User: How does a binder grip a surface that mixes greasy side chains with charges of both signs? My target is a transcriptional repressor from Actinomycetota, and I have a 90-residue minibinder.

Target: MSGRWTPRRRHHVHDPVPLAGAPVTTNRPRRTRQQSAVLEALGSRTDFVAAQELHVAMARAGHKVALATVYRALQSFDEAGEVDTLVTEGGETLYRACRTTAHHHHLVCRECGDTVEIDGPAVEQWSEQIAAQHGFSEVSHTVELYGRCSACS

Starting binder: SMSAEEAKDLIRVFVEEQFKRMLKAGRISEAELRELLRRAERMVSGASDRTALEIARRMLEEPDLAQILAEFIANGGDDGADFLRYIDAQ

The predicted pose of the binder on its target:
């Protein structure tokens, strides 16, 4: 089932005029070799992990990457939407590579970041029902559950 | 071991993260974010190597200190050694 997209008409009406004299740089930062290594190391995991833990794992695998570089890479990925983040009660940020599957919801341990994918067709069905009741279309949602896993209880 | 330059970079990273959280939470405006980033840079650039190393070491051991430092700066704190004395008095 493929959806046929309607033409995007806003381009004709709202095409921006560049500001005179302003440099228009569209240089999205290219990933450095070190940034790619950080993302790859993160992507090989299924849990939420602190930057320090990721740095240790990378060092054990032979990567000589400064801790500040790991933090900067992770923050850059977060700004670009390439990682998920959560903040522990202690204020520490944990990271996980983004999943592309829109239908998965997660149960996340606040303490250690252990994550269970949960199938939630009831949430999908409920969302669709509410949208239909109110005449909305193209509805989206985000649902994440936070708690404490048995190892941390 | 961490160099003083890496320590200063870590402090910048941690404090910037906290200010961005404040922005997302609606606690500060974008103009206030820019001002707080300027204050943070002055404090970090003015810190001795020893002070920067100690702050970074403490923040790695106790992640809550990043938020405390961000609030210290937001309340007018401008000196890293004063920050260390402040957290030691708590």
């Amino acid at each position: 089932m493929s959806g046929r997209w309607t033409p995007r008409r806003r381009h004709h009406v709202h095409d921006p005029v560049p500001l005179a004299g302003a440099p228009v740089t569209t240089n999205r930062p290219r990933r450095t070799r070190q940034q790619s290594a950080v993302l790859e190391a993160l992507g090989s995991r299924t849990d939420f992990v602190a930057a320090q833990e990721l740095h240790v794992a990378m060092a054990r695998a032979g990567h000589k990457v400064a801790l500040a570089t790991v933090y900067r890479a992770l923050q850059s990925f977060d700004e670009a939407g390439e990682v998920d983040t959560l903040v522990t009660e202690g204020g520490e940020t944990l990271y996980r590579a983004c999943r592309t599957t829109a239908h998965h919801h997660h149960l996340v341990c606040r303490e250690c970041g252990d994550t269970v994918e949960i199938d939630g067709p009831a949430v999908e069905q409920w969302s669709e029902q509410i949208a239909a009741q109110h005449g909305f279309s193209e509805v989206s949602h985000t649902v994440e559950l936070y708690g404490r896993c048995s190892a941390c209880s | 071991s961490m160099s003083a330059e890496e320590a200063k970079d870590l402090i910048r990273v941690f404090v910037e993260e906290q200010f961005k959280r404040m922005l997302k939470a609606g606690r500060i405006s974008e103009a206030e974010l820019r001002e707080l980033l300027r204050r943070a840079e002055r404090m970090v650039s003015g810190a001795s190597d020893r002070t920067a190393l100690e702050i970074a070491r403490r923040m790695l051991e106790e992640p809550d200190l990043a938020q405390i430092l961000a609030e210290f700066i937001a309340n007018g704190g401008d000196d890293g050694a004063d920050f260390l004395r402040y957290i030691d008095a708590q």

Expert: It needs to cover the nonpolar groups while leaving polar ones with partners or water. Here the binder's first helix lies against the target's helical Ala68, Tyr71, Arg72 and Glu79 and reaches Thr93 on a strand, while its third and fourth helices add contacts. All structures and outcomes in this discussion are computed, not measured.

User: Would ordering E6V give me a better binder than I have now?

Expert: No, a worse one is predicted. Glu6, in the binder's first helix, hydrogen-bonds to the target backbone at Leu67 and Ala68. Valine's side chain cannot do that, which may be why this design has no reliable binding pose.

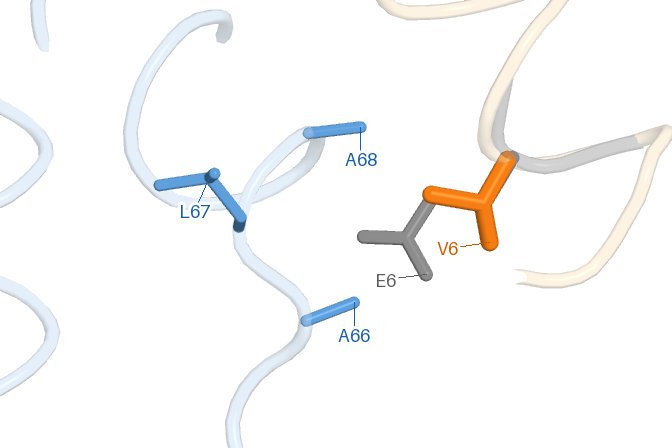
E6V is overlaid on the earlier pose, with the old side chain gray, the new one orange, and target Ala66, Leu67 and Ala68 blue. The close-ups each come from a single predicted structure, whose polar contacts are dashed; only those that persist from model to model count as bonds in the text.

User: Before I put V13Q+E17Q on the order sheet, does it hurt binding?

Expert: Yes, predicted binding suffers. In the binder's first helix, Val13 rests against target Tyr71 and Arg72, and Glu17 hydrogen-bonds to target Thr93. The pair makes one position polar and neutralizes the other, but the resulting pose is uncertain and neither substitution can be blamed alone.

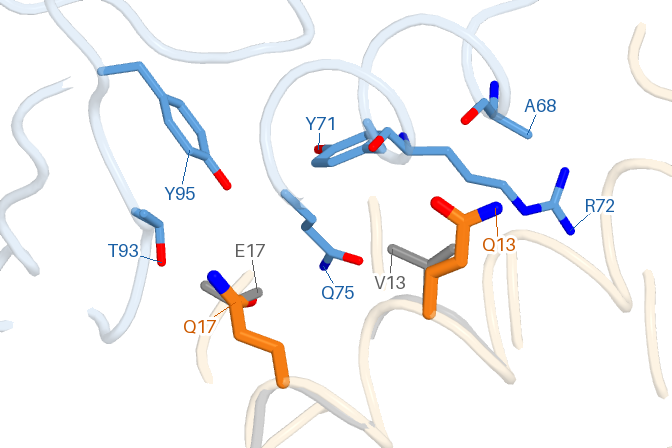
V13Q+E17Q is overlaid on the earlier pose near target Tyr71, Arg72 and Thr93.

User: Comment on whether R21E favors or disfavors binding.

Expert: It disfavors binding in the predictions. Arg21, farther along that binder helix, touches target Val87 and hydrogen-bonds to Thr93. Shorter, oppositely charged glutamate may sustain neither contact, though no dependable pose confirms this.

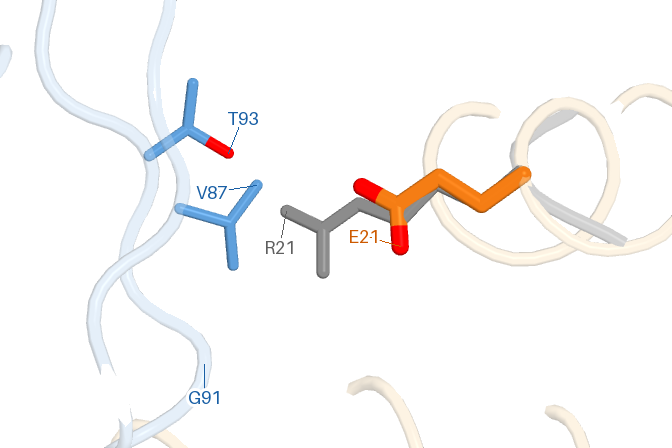
R21E is overlaid on the earlier pose near target Val87, Gly91 and Thr93.

User: How does binding shift, if at all, with D64R?

Expert: Predicted binding shifts upward, making this the best design so far. Asp64, in the binder's fourth helix, lies against target loop residue Gly90, whereas Arg64 forms a backbone-to-backbone hydrogen bond with it. The binder repositions, and its Glu16 gains a salt bridge to target Arg72, so the benefit may be indirect.

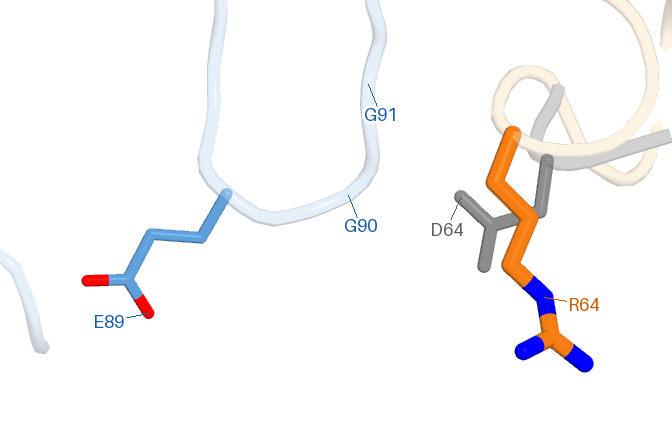
D64R is shown beside target Glu89, Gly90 and Gly91.

User: Keeping D64R, would L60W give me a better binder?

Expert: No, a far worse one is expected. Leu60, in the binder's third helix, fits against target Gln52 and Leu67, and its backbone hydrogen-bonds to that glutamine. Tryptophan yields no trustworthy pose, perhaps because its rings are too bulky here.

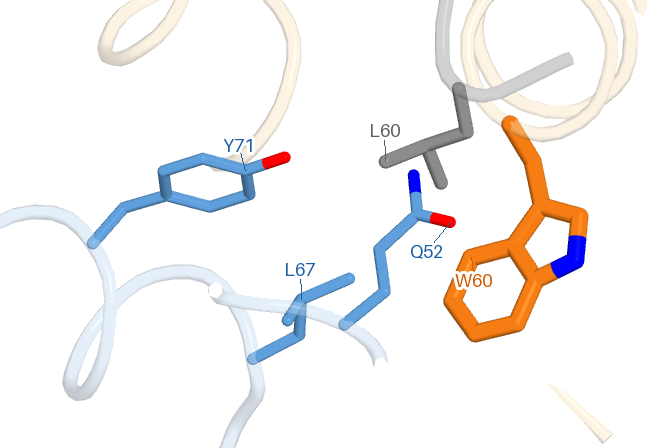
L60W is shown with target Gln52, Leu67 and Tyr71.

User: Does V13W hurt binding?

Expert: Yes, predicted binding suffers badly. Binder Val13 nestles against target Tyr71 and Arg72, with a backbone hydrogen bond to Gln75. No convincing arrangement emerges with tryptophan, which probably holds the helices apart.

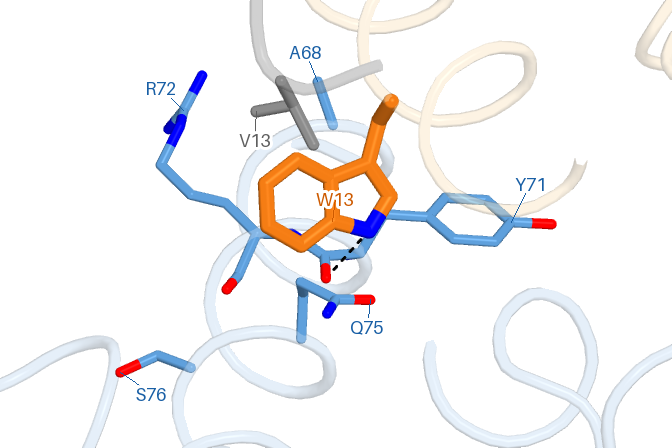
V13W is shown among target Ala68, Tyr71, Arg72 and Gln75.

User: Does D9E favor or disfavor binding?

Expert: It favors modelled binding and is carried forward. Asp9, in the binder's first helix, forms a salt bridge with target Arg72. Glu9 preserves it and also touches target Ala68 as the pose adjusts. The extra methylene plausibly adds packing without sacrificing charge.

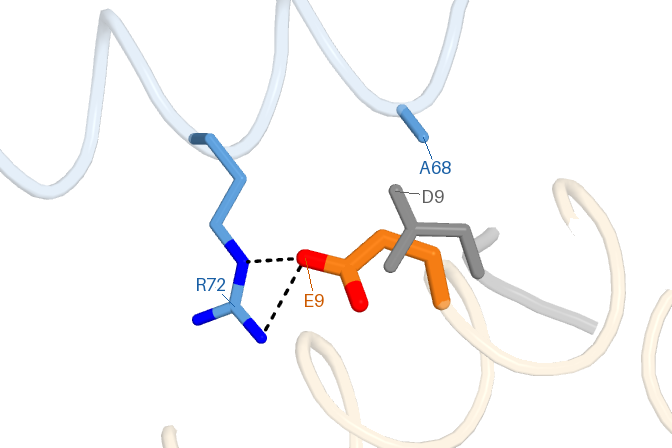
D9E is shown beside target Ala68 and Arg72.

User: Can you tell me how binding shifts with E16S?

Expert: It is predicted to shift downward from the best design so far. Binder Glu16, on the first helix, supplies a second salt bridge to target Arg72. Short, neutral serine only grazes target Gln75, so the lost charge pairing is the likely cost.

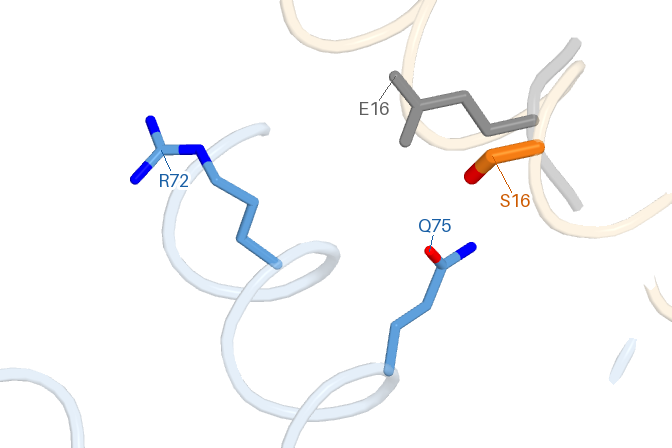
E16S is shown with target Arg72 and Gln75.

User: Would ordering F14L give me a better binder?

Expert: Yes, a better one is predicted, and it becomes the best design so far. Both side chains at this first-helix position contact target Tyr71, and binder Glu17 gains a hydrogen bond to target Tyr95. Smaller leucine may fit the tyrosine more comfortably, though the contacts do not settle that.

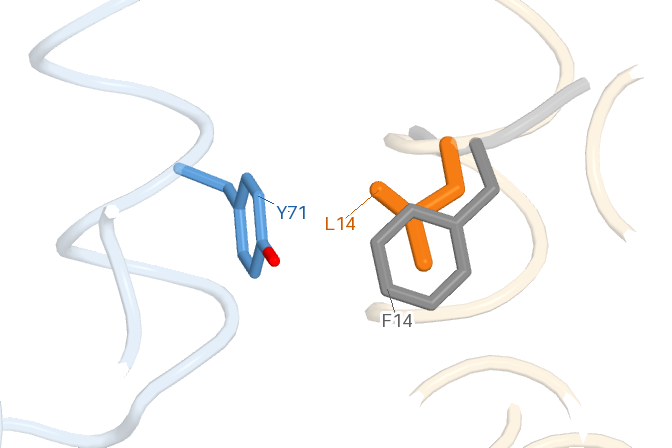
F14L is shown against target Tyr71.

User: Before I order V13N, does it hurt binding?

Expert: Yes, computed binding suffers greatly. Asparagine retains the backbone hydrogen bond to target Gln75 but loses valine's packing against Tyr71 and Arg72. Binder Glu6 gains a hydrogen bond to the target's Ala68 backbone, apparently too little to replace that nonpolar contact.

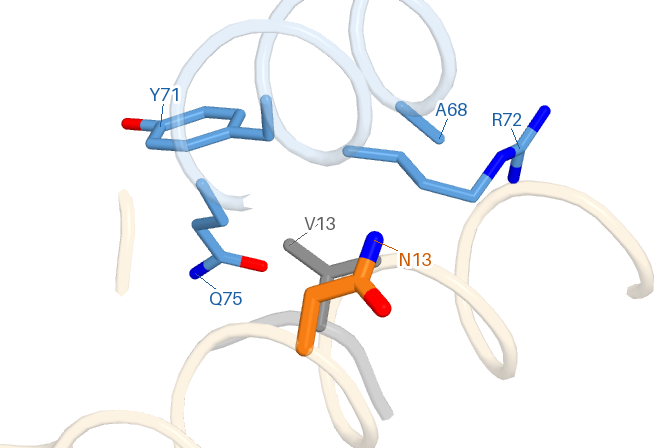
V13N is shown among target Ala68, Tyr71, Arg72 and Gln75.

User: Comment on whether R21Q favors or disfavors binding.

Expert: It disfavors predicted binding. Binder Arg21 reaches target Val87 and hydrogen-bonds to Thr93, while glutamine merely brushes that threonine in a shifted pose. Since neutral glutamine and acidic glutamate both fall short, arginine's reach may matter.

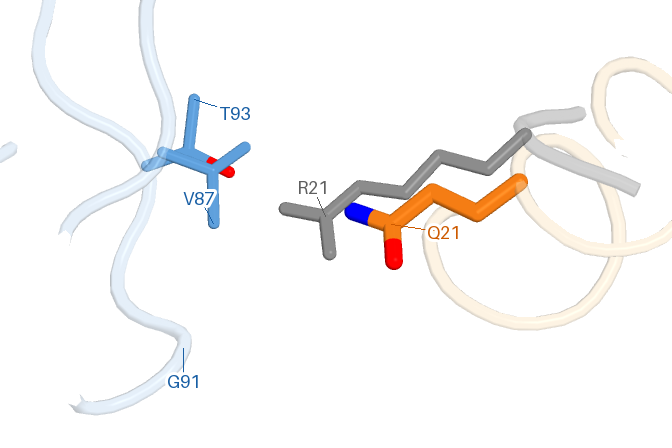
R21Q is shown near target Val87, Gly91 and Thr93.

User: How does binding shift, if at all, with E9H+L14K?

Expert: It shifts sharply downward in the predictions, leaving no reliable pose. Histidine removes the binder's Glu9 charge facing target Arg72, and lysine puts a charge where Leu14 meets target Tyr71. Either could hurt, and this design cannot separate them.

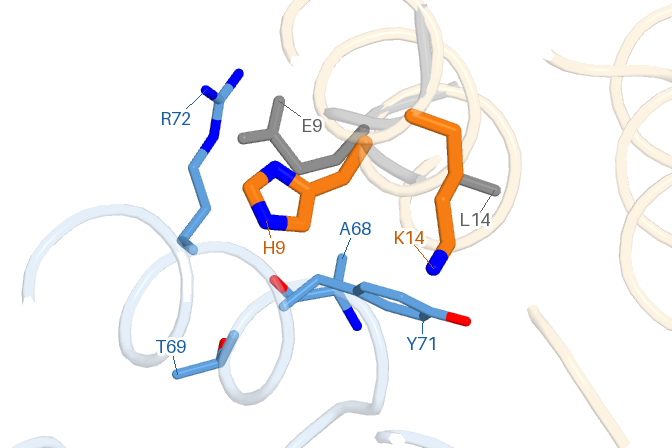
E9H+L14K is overlaid on the earlier pose near target Ala68, Tyr71 and Arg72.

User: Would M2Y+E17M give me a better binder than I have now?

Expert: Yes, a better one is expected, and both substitutions are kept. Binder position 2, in a loop, has no lasting target contact before or after. Position 17 trades hydrogen bonds to target Thr93 and Tyr95 for packing against Gln75. Binder Val13 loses its backbone bond to target Gln75, and binder Arg21 its contact with target Val87. Methionine may avoid the cost of partly burying a charge, but neither substitution can be credited alone.

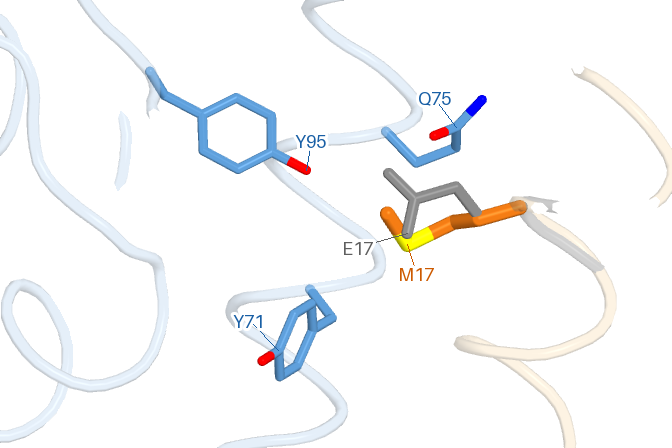
E17M is shown near target Tyr71, Gln75 and Tyr95, with the earlier binder overlaid on the new pose.

User: Does M17N+R21W hurt binding?

Expert: Yes, predicted binding suffers severely, and the pose moves. Binder Met17's packing against target Gln75 gives way to asparagine's glancing contact with Gln75 and Tyr95. Binder Trp21 loses arginine's hydrogen bond to target Thr93 and finds no steady partner. Both losses may contribute.

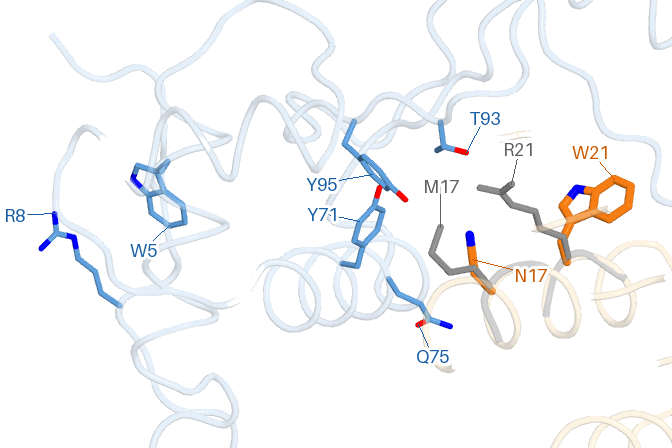
M17N+R21W is shown with target Tyr71, Gln75, Thr93 and Tyr95.

User: On the best design so far, does V13W favor or disfavor binding?

Expert: It strongly disfavors modelled binding here too. Binder Val13 still sits against target Tyr71 and Arg72, and tryptophan again leaves the pose unresolved. The intervening substitutions apparently create no room for it.

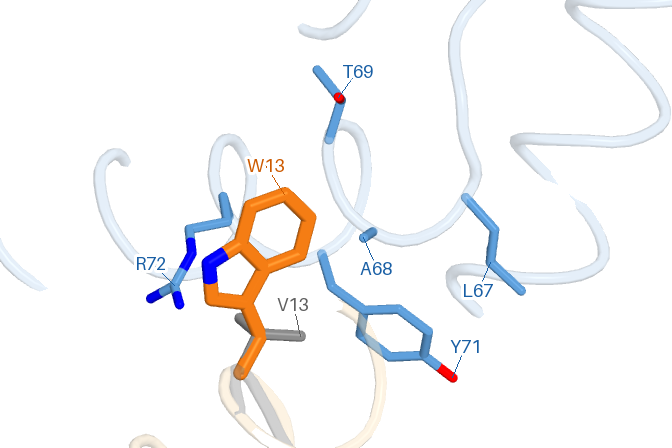
V13W is overlaid on the earlier pose near target Ala68, Tyr71 and Arg72.

User: How does binding shift with E9F?

Expert: Predicted binding shifts far downward. Phenylalanine keeps the contact that binder Glu9 makes with target Ala68 but loses the salt bridge to Arg72, suggesting that packing cannot replace the charge here.

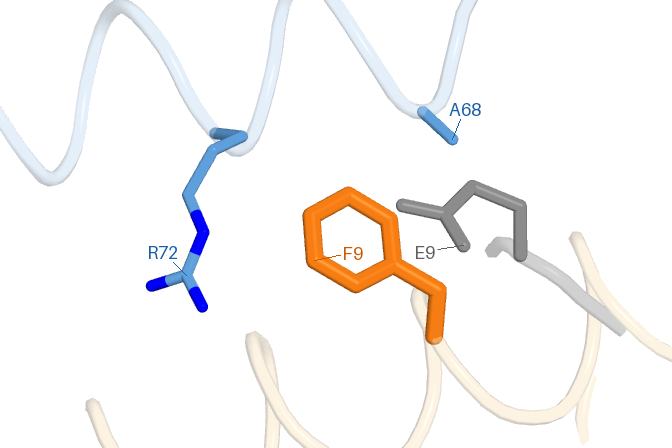
E9F is shown beside target Ala68 and Arg72.

User: Which design is best overall?

Expert: The one carrying M2Y+D9E+F14L+E17M+D64R. It is predicted to bind far better than the start, with a confidently modelled interface.

Its sequence: SYSAEEAKELIRVLVEMQFKRMLKAGRISEAELRELLRRAERMVSGASDRTALEIARRMLEEPRLAQILAEFIANGGDDGADFLRYIDAQ

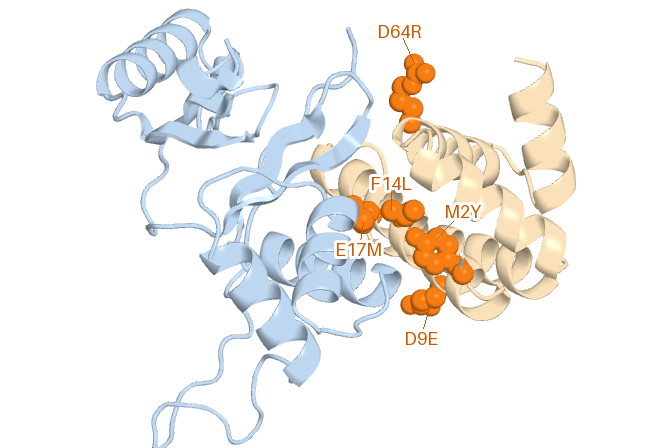
The whole complex shows the target in pale blue and the binder in pale orange, with side chains that differ from the start as orange spheres.

User: What does this target want from a binder?

Expert: The predictions favor a first helix with compact nonpolar side chains, Leu10, Val13 and Leu14, around target Tyr71. Matching charges flank them: binder Glu9 and Glu16 pair with target Arg72, and binder Lys20 with target Glu79. Toward the helix ends, Glu6 hydrogen-bonds to the target's Leu67 backbone and the long Arg21 to target Thr93. Binder Met17 against target Gln75 is favored too, though only assessed together with M2Y.

Beyond that helix, binder Leu60 meets target Gln52 and Leu67, while binder Pro63 and Arg64 rest against target Glu92 and Gly90, respectively.

The predictions argue against tryptophan at binder positions 13 or 60, a polar side chain at 13, shortening Arg21, and removing the acids at 6, 9 or 16.